Design review of a minibinder against a Stappiaceae response regulator

The target was a response regulator transcription factor from Stappiaceae.

Target sequence: MDGIAGAYFCERESFDEKLLDDADGFTTRTEGIAPGLKVLSTRQREIVRLASEGLLNKQIAWQLGITVATVKAHMSLAIERLSARNRTHAVAIYVRETLTR

Starting binder sequence: SDKIEKVKKAISKWIRGKIENIEEEKDDDDDDDGDDNVETIFNNLKLFFDVLYEVFPEEEIKKLVDEIKEEFEELVKKKKKK

Here is the predicted structure of the unmutated complex.
């Protein structure tokens, strides 16, 4: 039991001097996301993007390899986080934020 | 002007997808898309335009509205032609 926990914990700290470079990479990744969409998780942005292409929940689930229930849960959260009235309004916000700004 | 053309293409893609999916059976879980009939899709287009008036001059939106309506009517005509 001790060997497994120790192995995962012990050796990862030796890379601390490179964390500053990774911070720059992190900033670049957030700069690639439209400001109005930063409230969404990566999964939620993917789902709204596919909905903007006119796909049904089952088609989105197919493409992402997840269940329809999971798509619906993420879509509901995305609608709430965008303060959208409904799914179509969330899609319209997505289009505005990614293609006009 | 490049941005409005990209938006037109995105709306056109959304419309084509919604019209192609009108004939598919929906289970109860797909009601998030609302009613998938021509009238509902048309009413939802208004939400797109409402959001875009915040970003584009009114003249560009009016032109976009006319172009999208024409494409929508053409796609509906094709759907009825079986």
């Amino acid at each position: 039991m001790d060997g497994i926990a120790g192995a995962y914990f012990c050796e990862r700290e030796s890379f601390d001097e490179k964390l500053l470079d990774d911070a720059d990479g992190f900033t670049t990744r957030t700069e690639g996301i439209a400001p109005g969409l930063k409230v969404l998780s990566t999964r939620q942005r993917e789902i709204v993007r596919l909905a903007s292409e006119g796909l049904l929940n089952k088609q989105i689930a197919w493409q992402l390899g997840i269940t329809v229930a999971t798509v619906k849960a993420h879509m509901s959260l995305a609608i709430e986080r965008l303060s959208a009235r409904n799914r179509t309004h969330a899609v319209a916000i997505y289009v505005r934020e990614t293609l006009t700004r | 002007s490049d941005k409005i053309e990209k938006v037109k293409k995105a709306i056109s893609k959304w419309i084509r997808g919604k019209i192609e999916n009108i004939e598919e059976e929906k289970d109860d879980d797909d009601d998030d898309d609302g009613d998938d009939n021509v009238e509902t899709i048309f009413n939802n287009l208004k939400l797109f335009f409402d959001v875009l008036y915040e970003v584009f001059p009114e003249e560009e939106i009016k032109k976009l509205v006319d172009e999208i309506k024409e494409e929508f009517e053409e796609l509906v005509k094709k759907k009825k032609k079986k």

All structures and binding outcomes here are predictions, with no measurements behind them.

For K3R, computed binding to the target was essentially unaltered. In the binder's first helix, lysine and arginine both lay against target T100 and hydrogen-bonded to its backbone, so either long, basic side chain seemed to serve. The starting sequence remained the working design.

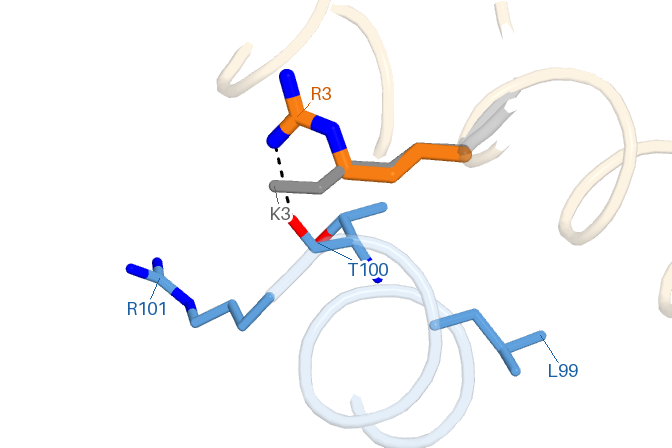
K3R beside target L99, T100 and R101, with the old side chain gray, the new one orange and target residues blue. These views use one predicted model apiece and draw its polar contacts as dashes; the text follows the consensus of the predictions, so the two can differ.

The N44H mutant was predicted to bind more loosely than the working design and was dropped. This second-helix position rested on target T88 with either side chain, so the contacts did not explain the loss.

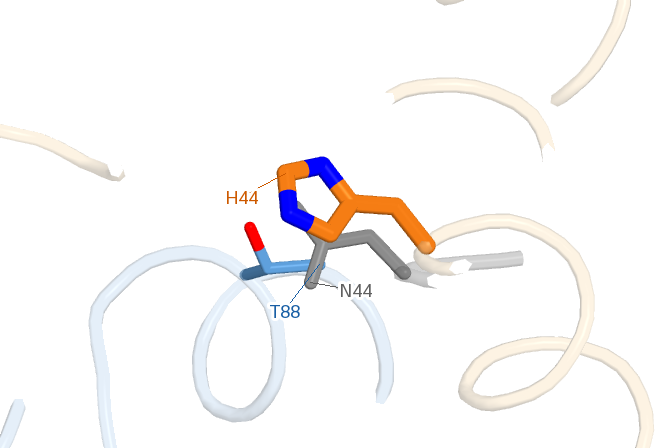
N44H beside target T88.

Versus the working design, N21H/D32Q/N44Y bound far worse in the model. Binder N21 had hydrogen-bonded to target Q59 and the G54 backbone while touching L56, and binder D32 and N44 had met target R87 and T88, respectively. The mutant could not be placed reliably on the target, and no single mutation could be blamed.

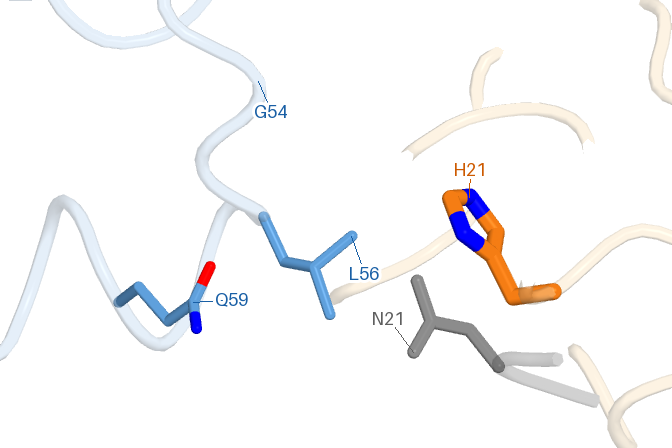
N21H beside target G54, L56 and Q59.

F48V was expected to make the binder less potent at binding the target. From the second helix, the phenylalanine had spanned target T88, V91, A92 and V95, whereas valine reached only A92. The binder shifted, and its V7 and A10 left target V95. This largely nonpolar patch apparently needed a bigger side chain than valine to cover it.

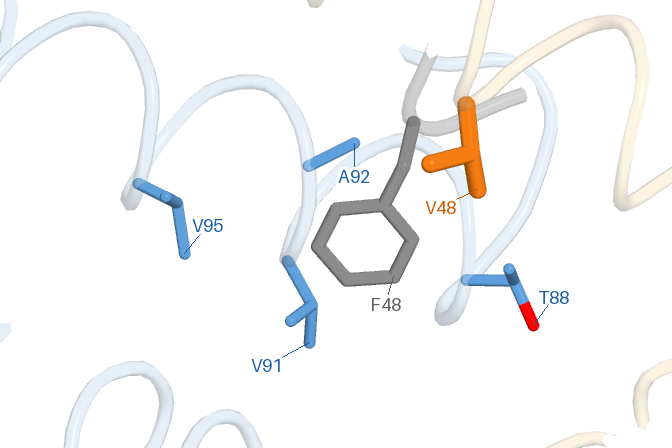
F48V beside target T88, V91, A92 and V95.

Relative to the working design, D33W/N44Y made a far poorer predicted binder. Binder D33, in the loop, had touched target R87, and binder N44 had touched target T88, but the mutant gave no dependable complex. Its shared N44Y with the earlier triple mutant, together with the N44H result, suggested that rings fit badly at position 44, although tyrosine was never tried alone.

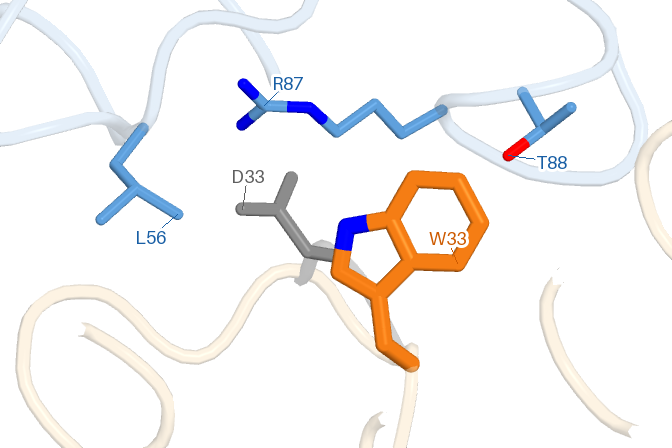
D33W laid onto the earlier design's pose, beside target L56, R87 and T88.

As a result of V7I/D32Y/V55W, predicted affinity fell. Binder position 7 moved from target V95 to L99, and the tyrosine at 32 added target T88 to its contact with R87. The tryptophan at 55 kept target R96 but exchanged T100 for E97. All of the larger side chains still reached the target, and the cause of the loss was unclear.

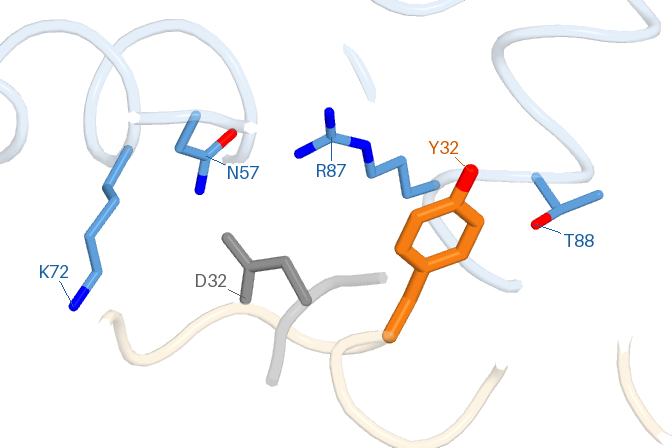
D32Y beside target N57, K72, R87 and T88.

Tighter binding was computed for K18R. The first-helix lysine had simply rested on target G54, while arginine kept that contact and hydrogen-bonded to the G54 backbone. Binder L47 also picked up target H89. Arginine's guanidinium group is a good donor to an exposed carbonyl, which may have outweighed its closeness to the like charge of target R87. This mutant became the working design.

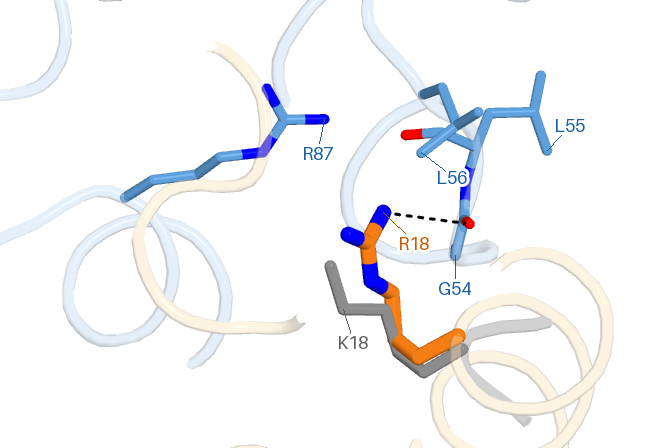
K18R beside target G54, L55, L56 and R87.

K3R/I22V/V55I was likely a looser binder than the new working design, according to the prediction. Binder R3 only grazed target L99 and T100, without the lysine's backbone hydrogen bond. Loop position 22 had no lasting contact in either form, and position 55 stayed on target R96 and T100. Binder V7 and F56 lost target V95 and T100, respectively, suggesting a poorer fit along the target's last helix.

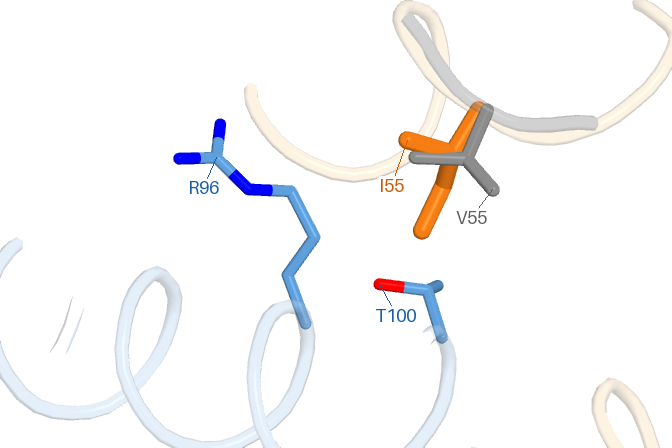
V55I beside target R96 and T100.

Versus the working design, V55I alone was also modelled as binding worse. Valine and isoleucine both met target R96 and T100, so the contacts offered no reason why the extra carbon was unfavorable in this background.

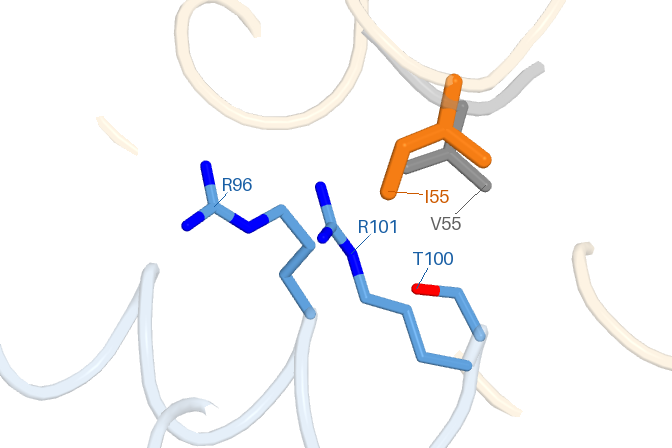
V55I beside target R96, T100 and R101.

K6F was predicted to render the binder less potent at binding. The first-helix lysine had lain against target L99, and phenylalanine covered T98 as well. Binder F48 and F56 gained target T88 and L99, respectively, but binder K3 lost its hold on target T100 and binder V7 left target V95. The ring may have disturbed its neighbors more than it helped.

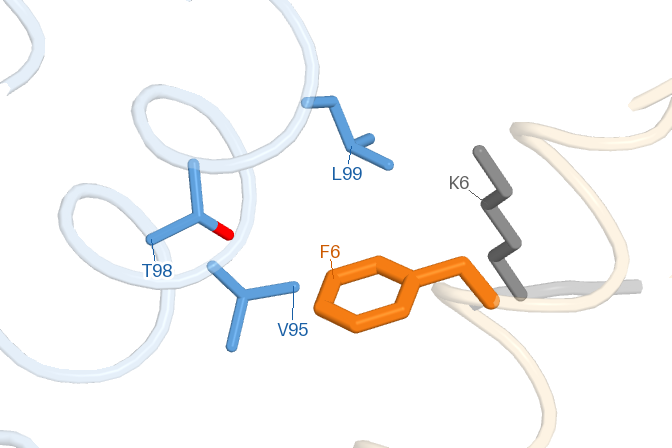
K6F beside target V95, T98 and L99.

Relative to the working design, G17E gave a poorer binder in the calculation. The first-helix glycine had only brushed target E53 and G54. Glutamate settled against target G54, as did binder W14. One possible cost, despite the added contact, was placing an acid near target E53 and the neighboring backbone carbonyls.

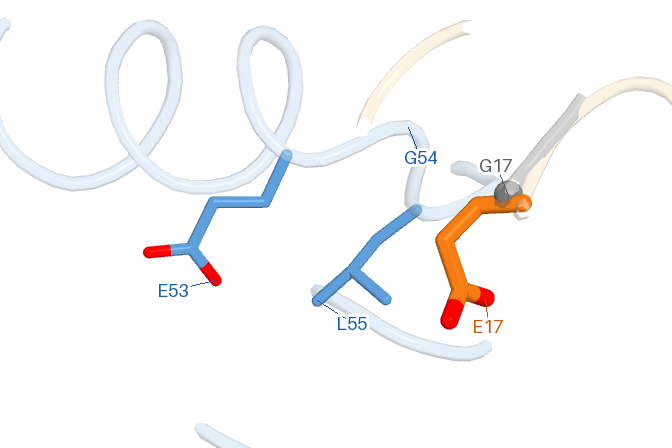
G17E beside target E53, G54 and L55.

With L47A, predicted affinity was neither clearly gained nor lost. The second-helix leucine had touched target T88 and H89, and alanine kept only T88. Binder R18 lost its hydrogen bond to target G54, while the binder's E25 backbone bonded to target K58 and binder D29 reached target K72. These changes may have offset one another. The working design kept L47.

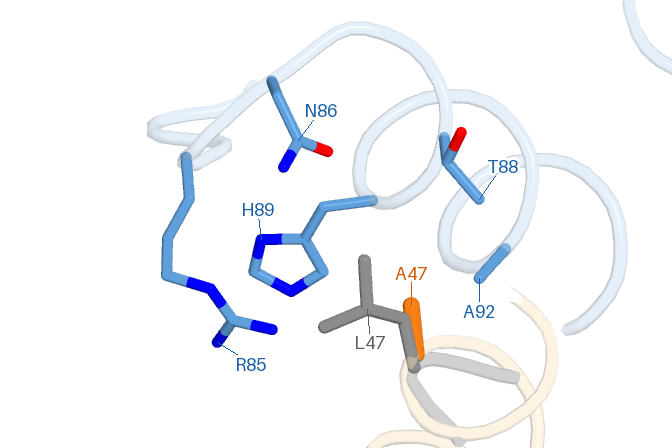
L47A beside target R85, N86, T88, H89 and A92.

Weaker binding was computed for K6E/A10M. Methionine extended binder position 10 from target V95 to Y94 as well, but glutamate at 6 gave up the lysine's contact with target L99. Binder K3 and R18 also lost their hydrogen bonds to the backbone of target T100 and G54. Those losses may have outweighed the added nonpolar contact.

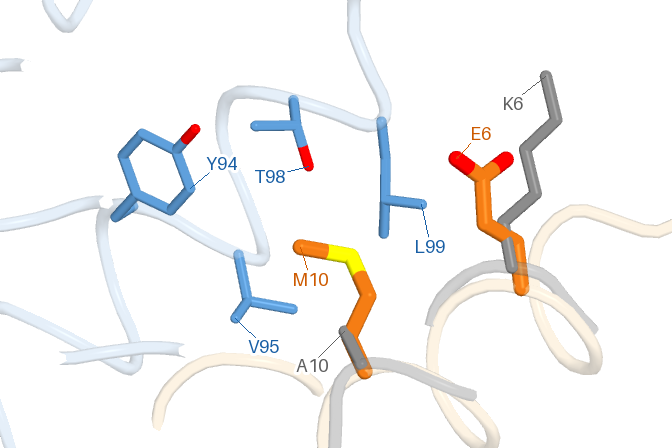
A10M and K6E beside target Y94, V95, T98 and L99.

The K6E/V7A/V55I mutant was predicted to bind more tightly than the working design, and replaced it. Binder K6 had touched target L99, and binder V7 both V95 and L99, whereas their replacements only skimmed L99. Isoleucine at 55 added target L99 to R96 and T100, and binder F56 reached L99 too. The hydrogen bonds from binder K3 and R18 were again lost, so neither seemed essential. Since V55I alone had been unfavorable, the first-helix changes may have made room for it, but no mutant isolated V7A or K6E.

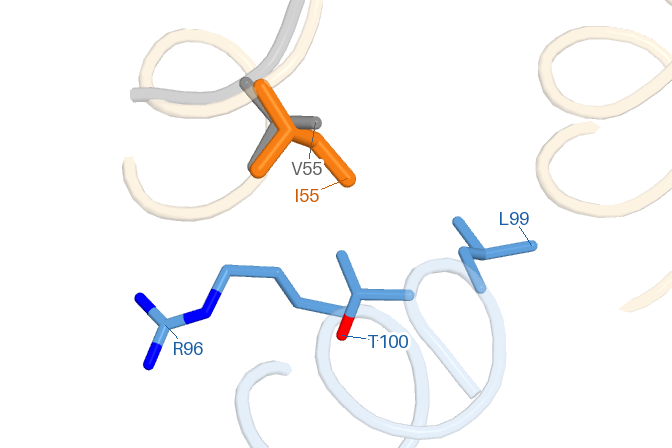
V55I beside target R96, L99 and T100, with the old binder laid onto the new pose.

Versus this working design, I55D/F56I bound far worse in the prediction. Binder I55 had lain against target R96, L99 and T100, and binder F56 against L99, but neither replacement held a lasting contact. A charge at 55 and the loss of the ring at 56 probably dismantled this nonpolar contact, though their shares could not be separated.

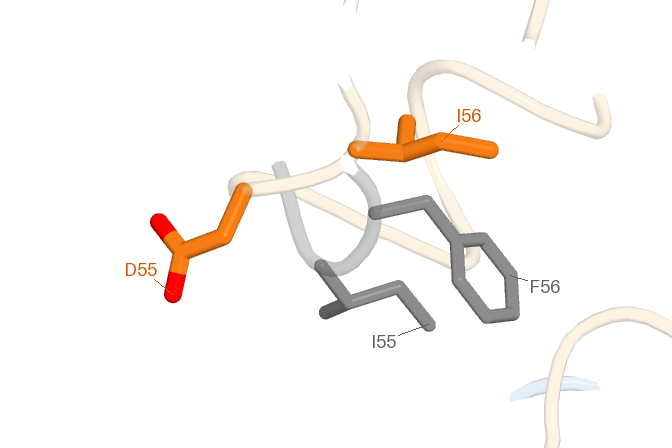
I55D and F56I, with the old binder laid onto the new pose.

A10M/D31W was expected to make the binder more potent at binding, and became the working design. Alanine at 10 had touched only target V95, while methionine stretched across Y94, V95 and T98. In the binder's loop, D31 had grazed target K72 and W31 found no stable partner, while binder E24 gained target L56. The flexible, nonpolar methionine offered the more direct explanation, but it had also appeared in the unfavorable K6E/A10M, and an indirect effect of tryptophan on the loop remained possible.

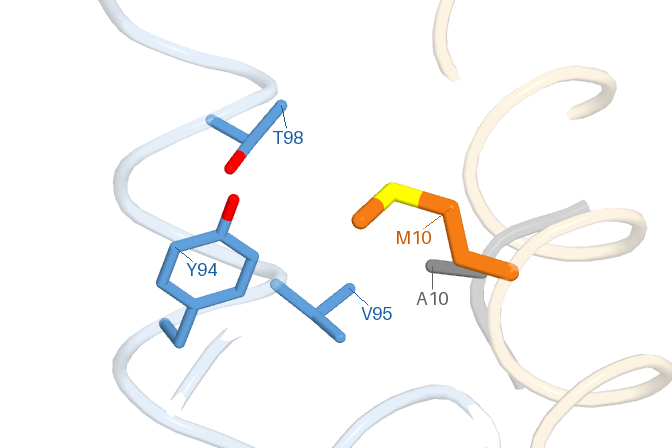
A10M beside target Y94, V95 and T98.

Relative to the working design, K3W made a roughly equivalent predicted binder and was not kept. Binder K3 had by then been resting on target L99 and bonding to its backbone, while tryptophan scarcely reached it. Binder A7 gained target L99 as binder I55 lost it. The lysine's hydrogen bond again appeared dispensable.

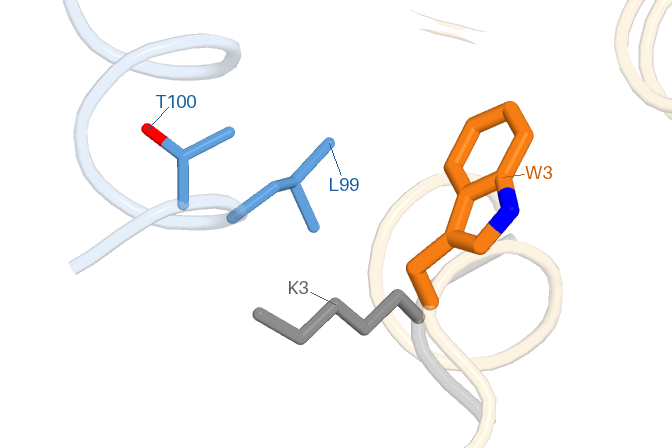
K3W beside target L99 and T100.

As a result of E54P, modelled affinity stayed about the same, and the mutation was not carried forward. The second-helix glutamate had formed a salt bridge with target R96, whereas proline only brushed target F15. Binder I55 also lost target R96 and L99. The contacts did not explain why these losses, and a residue that usually disrupts helices, were tolerated.

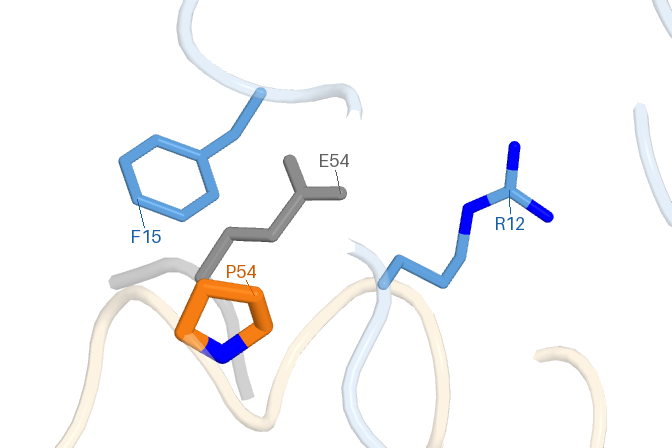
E54P beside target R12 and F15, with the old binder laid onto the new pose.

The best design overall carried K6E/V7A/A10M/K18R/D31W/V55I. It was predicted to bind far better than the start, with a confidently modelled interface.

Final binder sequence: SDKIEEAKKMISKWIRGRIENIEEEKDDDDWDDGDDNVETIFNNLKLFFDVLYEIFPEEEIKKLVDEIKEEFEELVKKKKKK

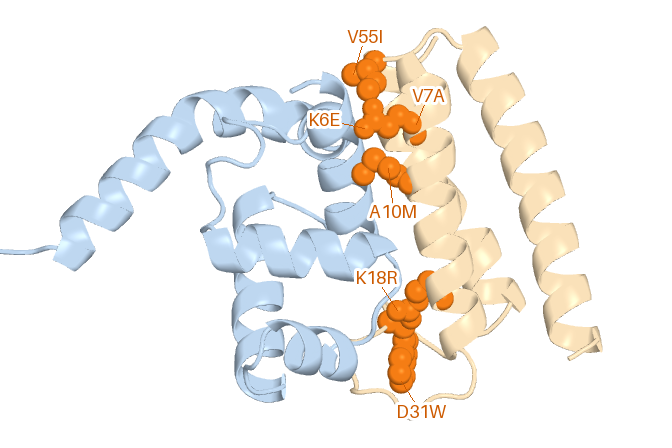
The final complex, with the target pale blue, the binder pale orange and side chains that differ from the start as orange spheres.

The predictions favored nonpolar cover along the target's last helix: a large side chain such as binder F48 over target V91, A92 and V95, and binder I55 and F56 around target L99. Binder M10, over target Y94, V95 and T98, and I55 each featured in gains only when binder E6 and the small A7 were present, so they are best treated as a set. At the target's G54 loop, the predictions favored arginine at binder 18, alongside the retained hydrogen-bonding amide of N21. The binder's acidic loop completed the final interface, with E24 and D30 forming salt bridges to target K58 and R87 and D32 bonding to target T88, though none was tested alone.

Binder positions 3, 47 and 54 tolerated the single mutations tried. The predictions argued against shrinking F48 to valine, placing rings at 44 or 6, putting glutamate at 17, and replacing the I55 and F56 pair with aspartate and isoleucine.